Fitting a nanobody to an acyl carrier protein

The site on this acyl carrier protein from Chloroflexota poses a mixed chemical problem. Its helices expose greasy methionine, valine and leucine side chains beside acidic and polar groups, which are costly to take out of water. All of the effects described here are calculated by assessing the interface in predicted structures, so neither structures nor outcomes are measured.

Target sequence: MSAVEDTVKDIVVKIVHCEREILKPEATFQDMKADSLDMVQVLVALEDEFGIEIPDEDAQKFKNFGDFVSYVEARVAEKKGNA

Starting nanobody: QVQLVESGGGVVQPGRSLRLSCAASGFTSDFGIMGWYRQAPGKQRELVASIDLISGRTNYADSVKGRFTISRDNSKNTMYLQMNSLKPEDTAVYYCAKEDILKRRPTDQYWGQGTQVTVSS

Here is the predicted structure of the unmutated complex.
């Protein structure tokens, strides 16, 4: 879990240019001072990094940083599950 | 399913104000850009104002700067357009819309049915 979270943090910091310390599970996109373009770029980077797809329907449900981490963790687990 | 419903249109005299509302349902995220567009008879639809749902950054057509203000109320999932100092050239059907800016989807916009604003003396 910490490895996925750390990687997601690295991506968000690089794209949004926020302080890493604010990336707690409850941190909203406003707390990050992100805009919608930043978040699209984060979604693209997450898809590329983890080899997953994030459908628009799912992305529209994200409210905070914890939602990104939980979603990626679940999708990575599914991908690695029963190889 | 996403639905957008406009309200607040009407007939007013020049110099008066109106406040348009756009009630959104089916949205679960603050992600994206929403806006107000207008279309006068015989003219192309034009962007009037937009707001980034995350940052709150706004953009306005030059013709309405200083007179119109876009805002939102996250607790009610509602977007507003405050229209002050209305002029006859502001007469149009006003539509709210949400733009889909995700990279892998065709640009599908969700539109309301429109609300008429008429400014006449």
């Amino acid at each position: 879990m910490s490895a996925v979270e750390d990687t997601v943090k690295d991506i968000v910091v690089k794209i949004v240019h926020c302080e890493r310390e604010i990336l707690k599970p409850e941190a909203t996109f406003q707390d990050m001072k992100a805009d919608s373009l930043d978040m699209v770029q984060v979604l693209v980077a997450l898809e590329d990094e983890f080899g997953i797809e994030i459908p628009d329907e799912d992305a529209q449900k994200f409210k905070n940083f914890g939602d990104f981490v939980s979603y990626v963790e679940a999708r990575v687990a599914e991908k690695k599950g029963n190889a | 399913q996403v639905q957008l419903v406009e309200s607040g249109g009407g007939v007013v005299q020049p110099g008066r104000s109106l406040r348009l509302s756009c009630a959104a349902s089916g949205f679960t995220s603050d992600f994206g850009i929403m806006g107000w567009y207008r279309q006068a008879p015989g003219k192309q639809r034009e962007l009037v104002a937009s707001i980034d749902l995350i940052s709150g950054r706004t953009n306005y057509a030059d013709s309405v700067k200083g007179r119109f203000t876009i805002s939102r109320d996250n607790s009610k999932n509602t977007m507003y357009l405050q229209m002050n100092s209305l002029k006859p050239e502001d007469t149009a059907v006003y539509y709210c819309a949400k733009e889909d800016i995700l990279k892998r989807r065709p640009t599908d916009q969700y539109w309301g049915q429109g609300t008429q604003v008429t400014v006449s003396s």

Residues are numbered sequentially along each chain, without an antibody numbering scheme. Every mutation is in the nanobody, whose binding loops are CDR1, CDR2 and CDR3. Each design is made from, and compared with, the best one so far, called the working design.

1. What does R104Y, in CDR3, do to the starting design? Result: it is predicted to be helpful, and this becomes the working design. Binder Arg104 forms a salt bridge with target Glu47, whereas tyrosine hydrogen-bonds to that acid and also rests on target Val44, which seems to suit a border between polar and greasy surface. Binder Lys103 gains contact with target Val40 and a hydrogen bond to the backbone of target Ile54, although CDR1 gives up contacts with target Gln60 and Lys63.

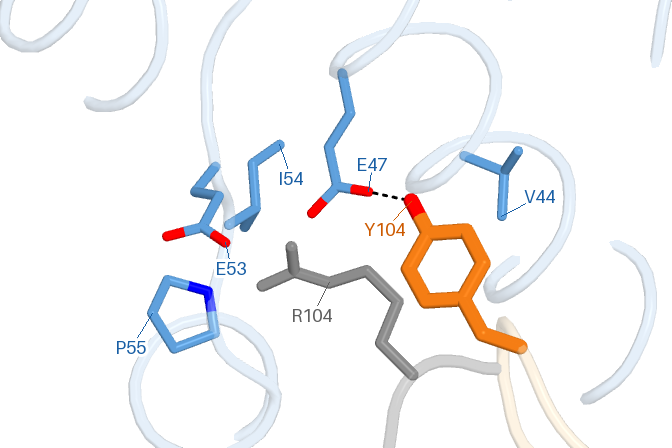
R104Y is shown near target Val44, Glu47 and Ile54, with the old side chain gray, the new one orange and target residues blue. Only one of the repeated predictions is pictured each time, with dashes for its possible hydrogen bonds; the description keeps to bonds found in a majority of the models.

2. How does F31T, in CDR1, compare? Result: it underperforms badly in silico and is set aside. Binder Phe31 lies against target Val40, Leu43 and Ala59, but with threonine the nanobody cannot be placed reliably on the target. A small, partly polar side chain probably cannot cover this hydrophobic surface as the ring does.

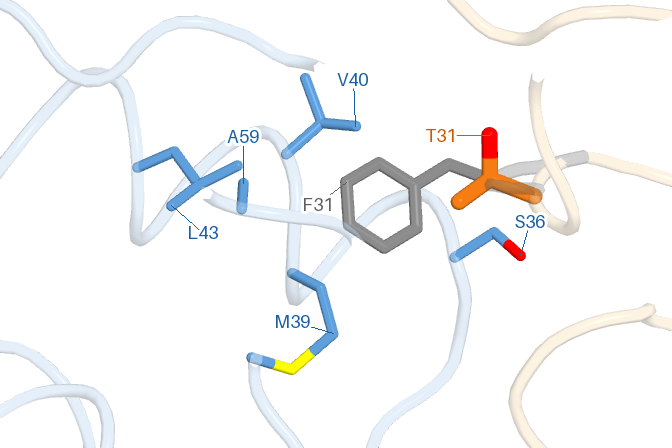
F31T is overlaid on the earlier design's pose, near target Met39, Val40, Leu43 and Ala59.

3. What follows from D30I, one position earlier in the loop? Result: the design is superior by the score and is carried forward. Binder Asp30 only grazes target Ser36 and Gln60, while isoleucine settles against Gln60. The gain may come from that packing, from removing a negative charge near an acidic protein, or from both.

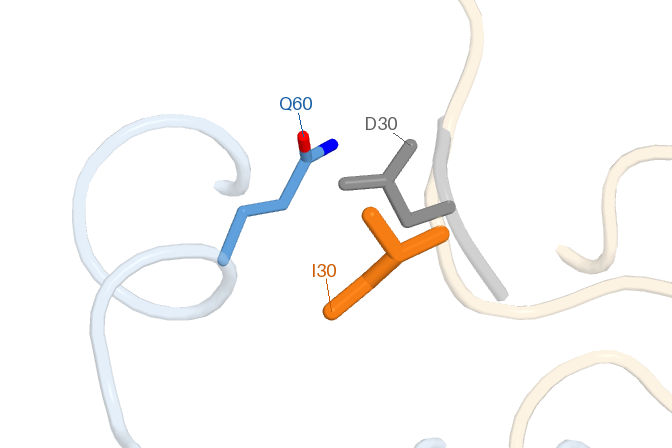
D30I is shown beside target Gln60.

4. What is the effect of I101Y, in CDR3? Result: it is predicted to be harmless but brings no clear gain, so it is not kept. Binder Ile101 touches target Ser36, Leu37 and Val40, and tyrosine retains only the Ser36 and Leu37 contacts. The larger side chain finds no new partner in this design.

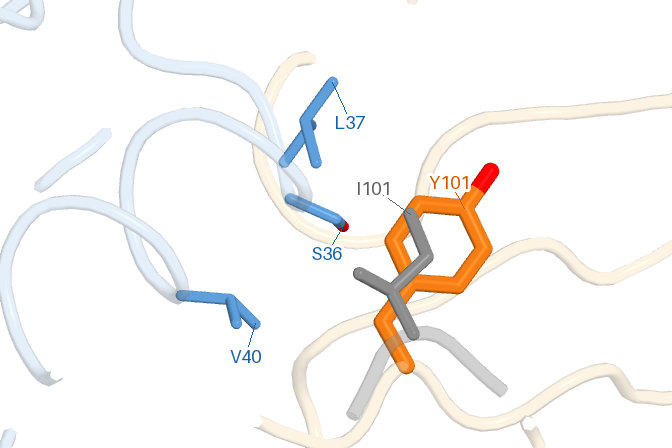
I101Y is shown with target Ser36, Leu37 and Val40.

5. How do I30Y, G32Q, D52Q and K103N act together? Result: the design is expected to be a much weaker binder and is dropped. In the working design, binder Ile30 meets target Gln60, binder Gly32 and Asp52 hydrogen-bond to target Ser36, and binder Lys103 forms salt bridges with target Glu47 and Asp56. The variant has no dependable modelled position, and with all three loops altered, no single mutation can be blamed.

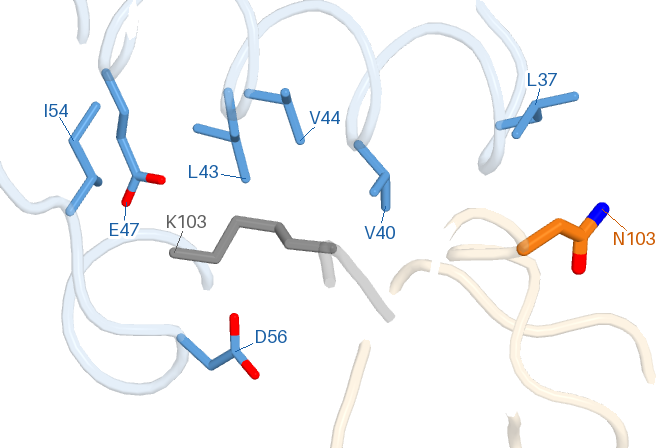
K103N is overlaid on the earlier design's pose, near target Val40, Glu47, Ile54 and Asp56.

6. What happens with G56E, in CDR2? Result: the two designs are about level by the score, and the working design stays. Neither glycine nor glutamate holds a lasting contact with the target here, which may explain the tolerance for an added charge. The backbone of binder Ile54 gains a hydrogen bond to target Gln30, without evident benefit.

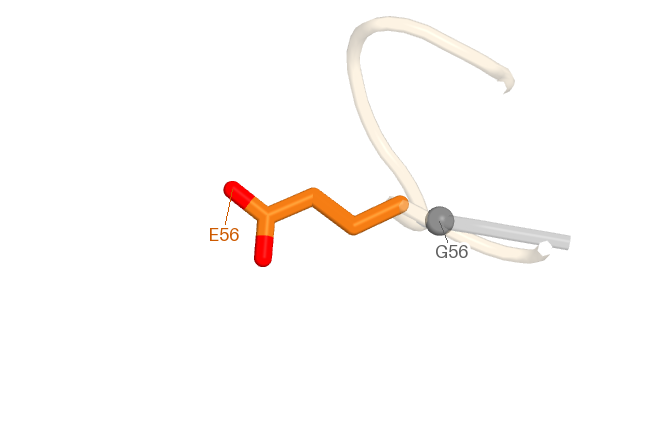
G56E is shown with no target residue close enough to draw.

7. What comes of combining T28G, D52G and Y104V? Result: the set is predicted to be very harmful and is discarded. Binder Thr28 only brushes target Gln60, but binder Asp52 hydrogen-bonds to target Ser36, and binder Tyr104 engages target Val44 and Glu47. With all three shortened, no credible arrangement of the complex emerges. The losses at 52 and 104 are the likelier causes, though neither is isolated here.

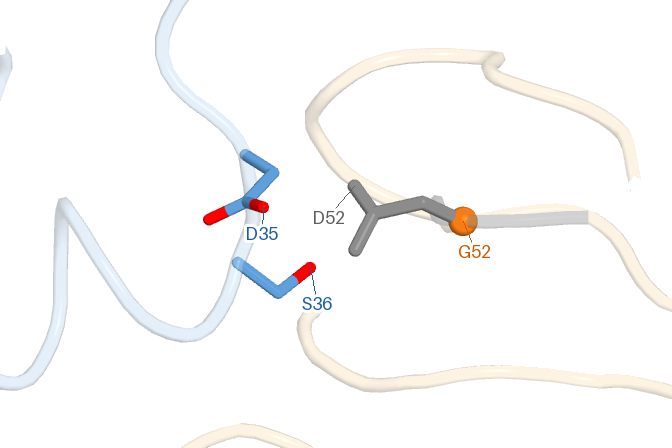
D52G is overlaid on the earlier design's pose, beside target Asp35 and Ser36.

8. Where does S29T, in CDR1, leave the design? Result: it performs about the same in silico, and serine stays. Both side chains make only glancing contact with target Gln60, so the extra methyl group of threonine appears to have little to work with.

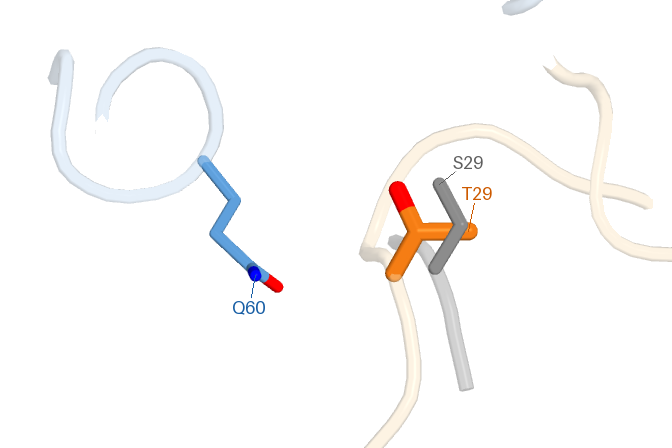
S29T is shown near target Gln60.

9. How does a design with S29L, F31D and I54R fare? Result: it is far inferior by the score and is not pursued. Binder Ser29 is marginal in the working design, but binder Phe31 covers target Met39, Val40 and Leu43, and binder Ile54 lies on target Phe29, Asp35 and Ser36. The variant's placement is too uncertain to give contacts. Putting charges at two hydrophobic packing positions is a plausible cause, since burying a charge means stripping away its water.

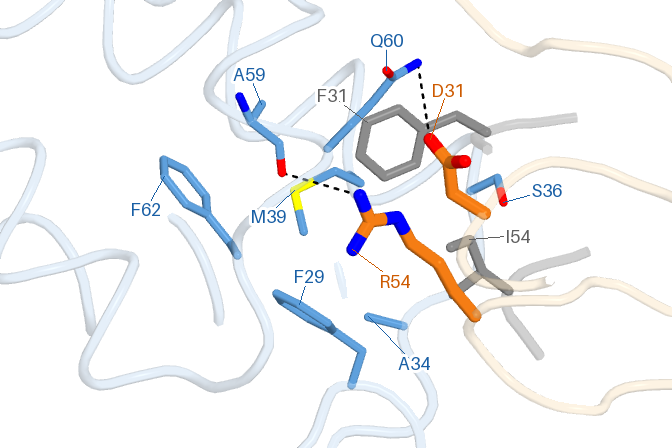
I54R and F31D are shown with target Phe29, Ser36, Met39 and Gln60.

10. What does G32A, in CDR1, change? Result: the design outperforms the working design in silico and replaces it. Alanine keeps the backbone hydrogen bond that glycine makes to target Ser36, and neighbouring binder Phe31 gains contact with target Gln60. Alanine allows fewer backbone conformations than glycine, so it may steady the loop in a useful shape.

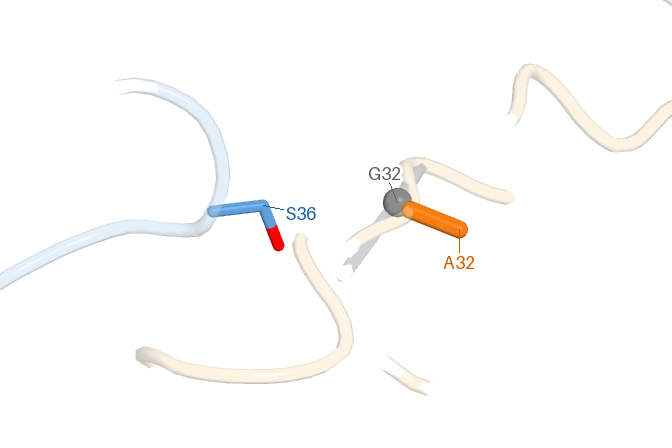
G32A is shown beside target Ser36.

11. What is the outcome of F31L? Result: a much weaker binder is expected, and phenylalanine stays. Binder Phe31 now spans target Met39, Val40, Leu43, Ala59 and Gln60, while leucine reaches only Val40. A new contact between binder Phe27 and target Gln60 does not compensate. Leucine is hydrophobic too, so the ring's size and flat shape probably matter.

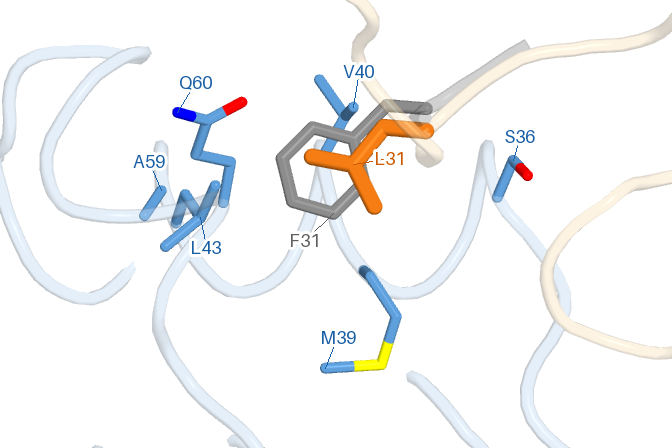
F31L is shown with target Met39, Val40, Leu43, Ala59 and Gln60.

12. What do T28I, G56E and Q109T do as a group? Result: they are predicted to be helpful, and all three are carried forward. Binder Ile28, like threonine, only skims target Gln60, and binder position 109 has no stable target contact before or after. Unlike glycine, binder Glu56 hydrogen-bonds to target Gln30 in this model, and binder Phe27 gains contact with target Gln60. G56E alone makes no clear difference in design 6, so the credit cannot simply go to its new bond.

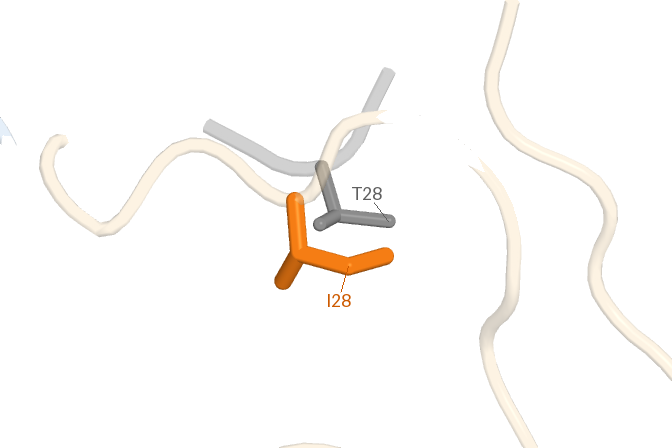
T28I is shown with no target residue near enough to draw.

13. How does F31L behave in this updated background? Result: it is inferior by the score and is rejected. Leucine again touches only target Val40, giving up the ring's contacts with target Met39, Leu43, Ala59 and Gln60. The penalty is smaller than in design 11, a difference these contacts do not explain.

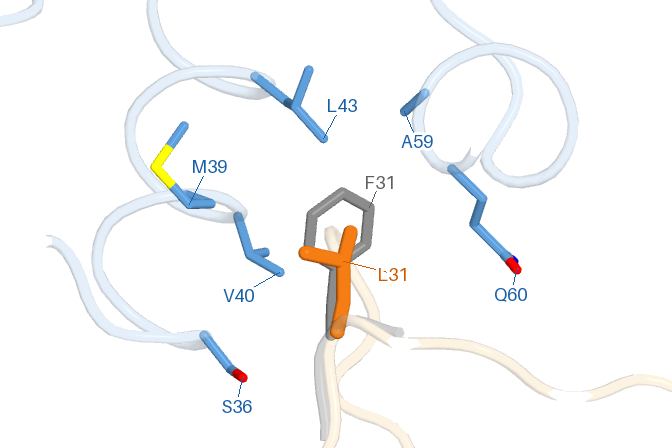
F31L is shown among target Ser36, Met39, Val40, Leu43 and Gln60.

14. What does K103Y, in CDR3, bring? Result: it underperforms by a wide margin in silico, so lysine is retained. Binder Lys103 lies along target Val40 and Val44, pairs with target Glu47 and Asp56, and hydrogen-bonds to the backbone of target Ile54. Tyrosine contacts target Val40, Gln41 and Val44 but makes none of those polar links, and binder Tyr104 loses its packing against target Val44. Lysine probably fits because its hydrocarbon stem crosses greasy surface to deliver a positive charge to the acids.

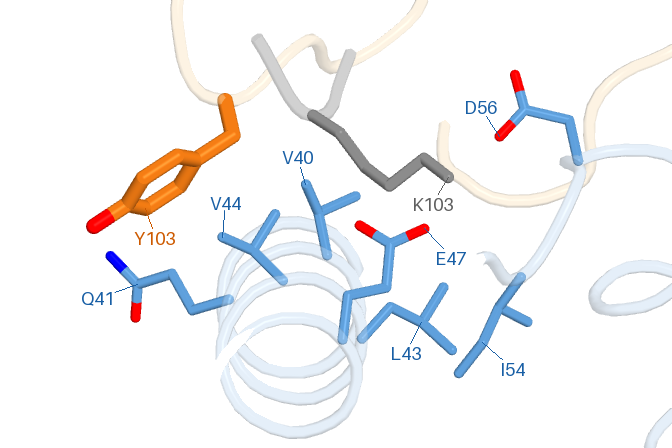
K103Y is shown with target Val40, Gln41, Val44, Glu47 and Asp56.

15. How does the design respond to Y104S? Result: the mutation is predicted to be very harmful and is left behind. Binder Tyr104 leans on target Val44 and hydrogen-bonds to target Glu47, whereas serine keeps no regular contact. Both carry a hydroxyl, but serine apparently lacks the reach to use it and the bulk to cover the valine.

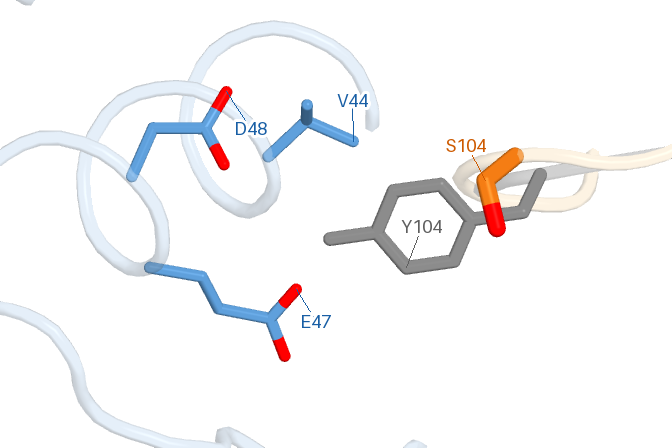
Y104S is shown near target Val44, Glu47 and Asp48.

16. What happens when I30K, I101Y, R105S and T107P come together? Result: the design is expected to be a stronger binder and becomes the working design. Binder Lys30 keeps isoleucine's packing and backbone hydrogen bond with target Gln60, and adds hydrogen bonds to the backbone of target Gln60 and Phe62. Binder Tyr101 touches target Ser36 as well as the Leu37 and Val40 that isoleucine meets here. Binder positions 105 and 107 make no lasting target contact in either form. Elsewhere, binder Ile54 gains target Met39, and binder Lys103 gains target Leu43. The new hydrogen bonds are an attractive explanation, since I101Y alone is neutral in design 4, but the gain belongs to the whole set.

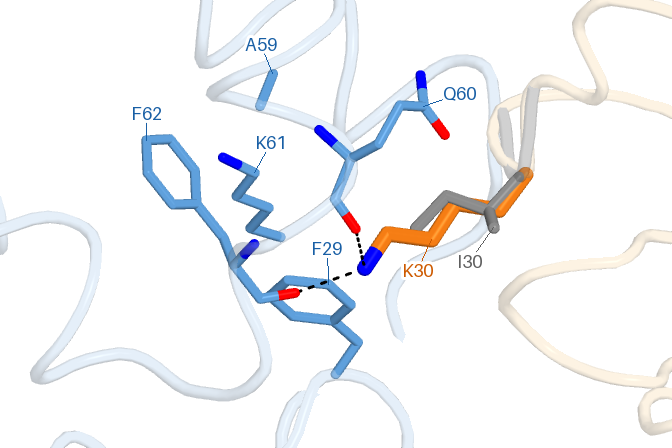
I30K is shown with target Gln60, Lys61 and Phe62.

17. What is the effect of Y104E? Result: the design underperforms in silico, and tyrosine stays. Glutamate gives up the packing against target Val44 and the hydrogen bond to target Glu47, and puts a negative charge beside that acid. Binder Lys103 also loses target Leu43, while binder Phe27 gains target Asp56. Lost packing and charge repulsion probably both contribute.

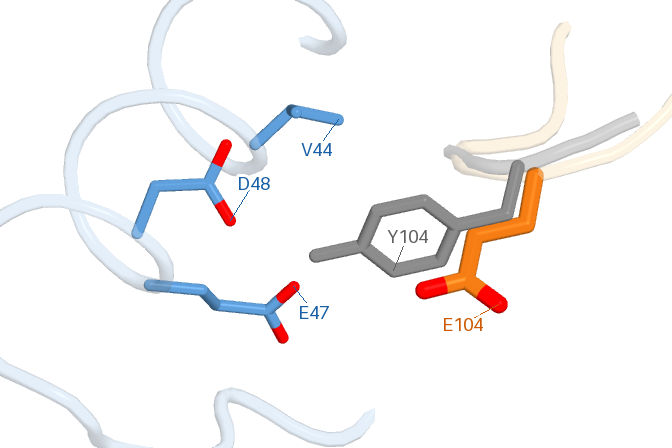
Y104E is shown near target Val44, Glu47 and Asp48.

18. How do S29E, F31M and Y101R fare in combination? Result: the design is far inferior by the score and is set aside. Binder Glu29 keeps the hydrogen bond that serine now makes to target Gln60, but sits near the like charge of target Asp56. Binder Met31 holds target Met39, Val40 and Leu43 while losing Ala59 and Gln60, and binder Arg101 loses target Leu37. Hydrogen bonds also vanish between binder Lys30 and target Gln60 and Phe62, and between binder Ala32 and target Ser36. CDR1 seems to sit less snugly, though the cause cannot be assigned to one mutation.

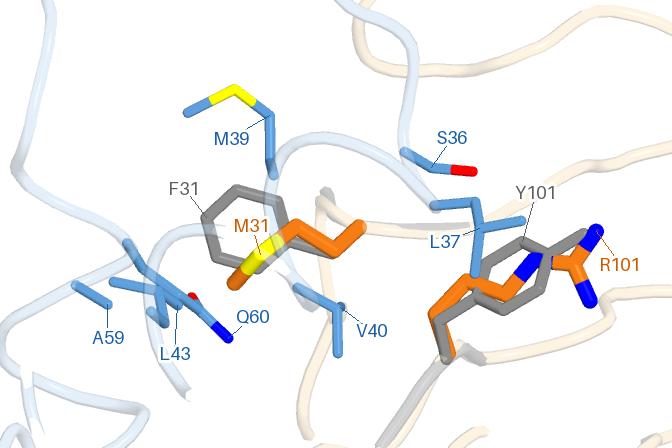
F31M and Y101R are shown with target Leu37, Met39, Val40, Leu43 and Gln60.

19. What follows from K30I, F31L and I33V? Result: together they are predicted to be very harmful, and the working design stands. Binder Ile30 keeps its own backbone hydrogen bond to target Gln60 but lacks lysine's packing and bonds to the target backbone. Binder Leu31 retains only target Val40, and binder position 33 has no settled target contact either way. Binder Phe27 loses target Gln60, and binder Lys103 loses target Val40. F31L is harmful alone in designs 11 and 13, so it probably contributes, while the shares of the other two are unknown.

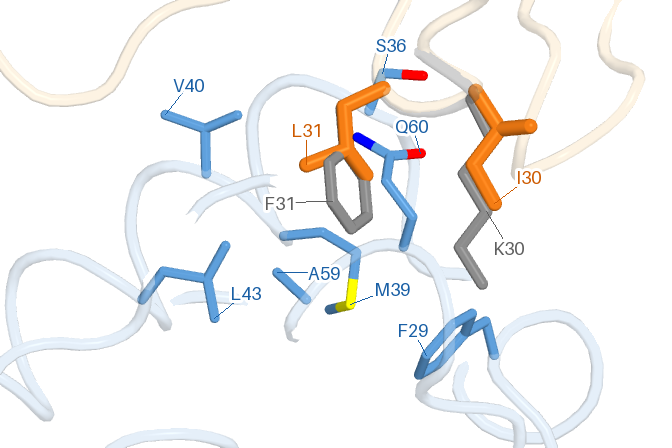
F31L and K30I are shown with target Met39, Val40, Leu43, Gln60 and Phe62.

The best design overall is design 16, which is predicted to be a far stronger binder than the start and has a confidently modelled interface. Relative to the start, it carries T28I, D30K, G32A, G56E, I101Y, R104Y, R105S, T107P and Q109T.

Final sequence: QVQLVESGGGVVQPGRSLRLSCAASGFISKFAIMGWYRQAPGKQRELVASIDLISERTNYADSVKGRFTISRDNSKNTMYLQMNSLKPEDTAVYYCAKEDYLKYSPPDTYWGQGTQVTVSS

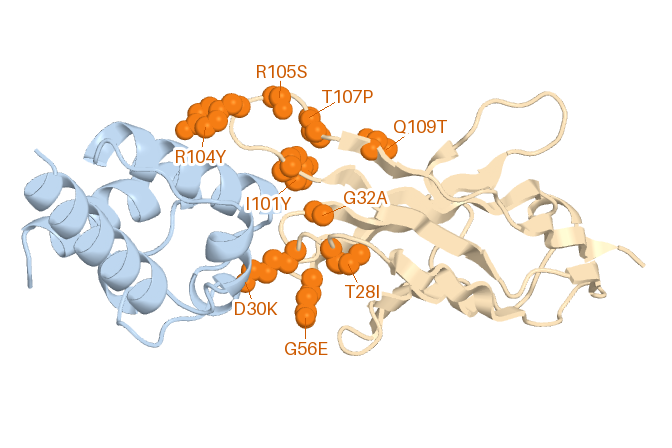
The whole final complex is shown with the target pale blue, the binder pale orange and side chains that differ from the start as orange spheres.

The predictions favor a binder that covers this target's hydrophobic patch while pairing with the acids at its edge. Single mutations give the clearest evidence at three binder positions. Position 31 favors a broad aromatic ring, phenylalanine, over target Met39, Val40 and Leu43. Position 103 favors a long, positive side chain, lysine, reaching target Glu47 and Asp56. Position 104 favors tyrosine, which both covers target Val44 and hydrogen-bonds to target Glu47.

Around that core, the models prefer alanine to glycine at binder position 32. At position 30 they prefer isoleucine to aspartate against target Gln60, with lysine appearing in the best combination. Binder Asp52 hydrogen-bonds to target Ser36 despite the nearby target Asp35, and binder Ile54 rests on target Phe29 and Met39. Both look worth keeping, although neither is mutated alone. Binder position 101 accepts isoleucine or tyrosine, and positions 29 and 56 tolerate the single mutations tried. The predictions argue against smaller or non-aromatic residues at binder position 31, against giving up the lysine at 103, and against a short or acidic side chain at 104.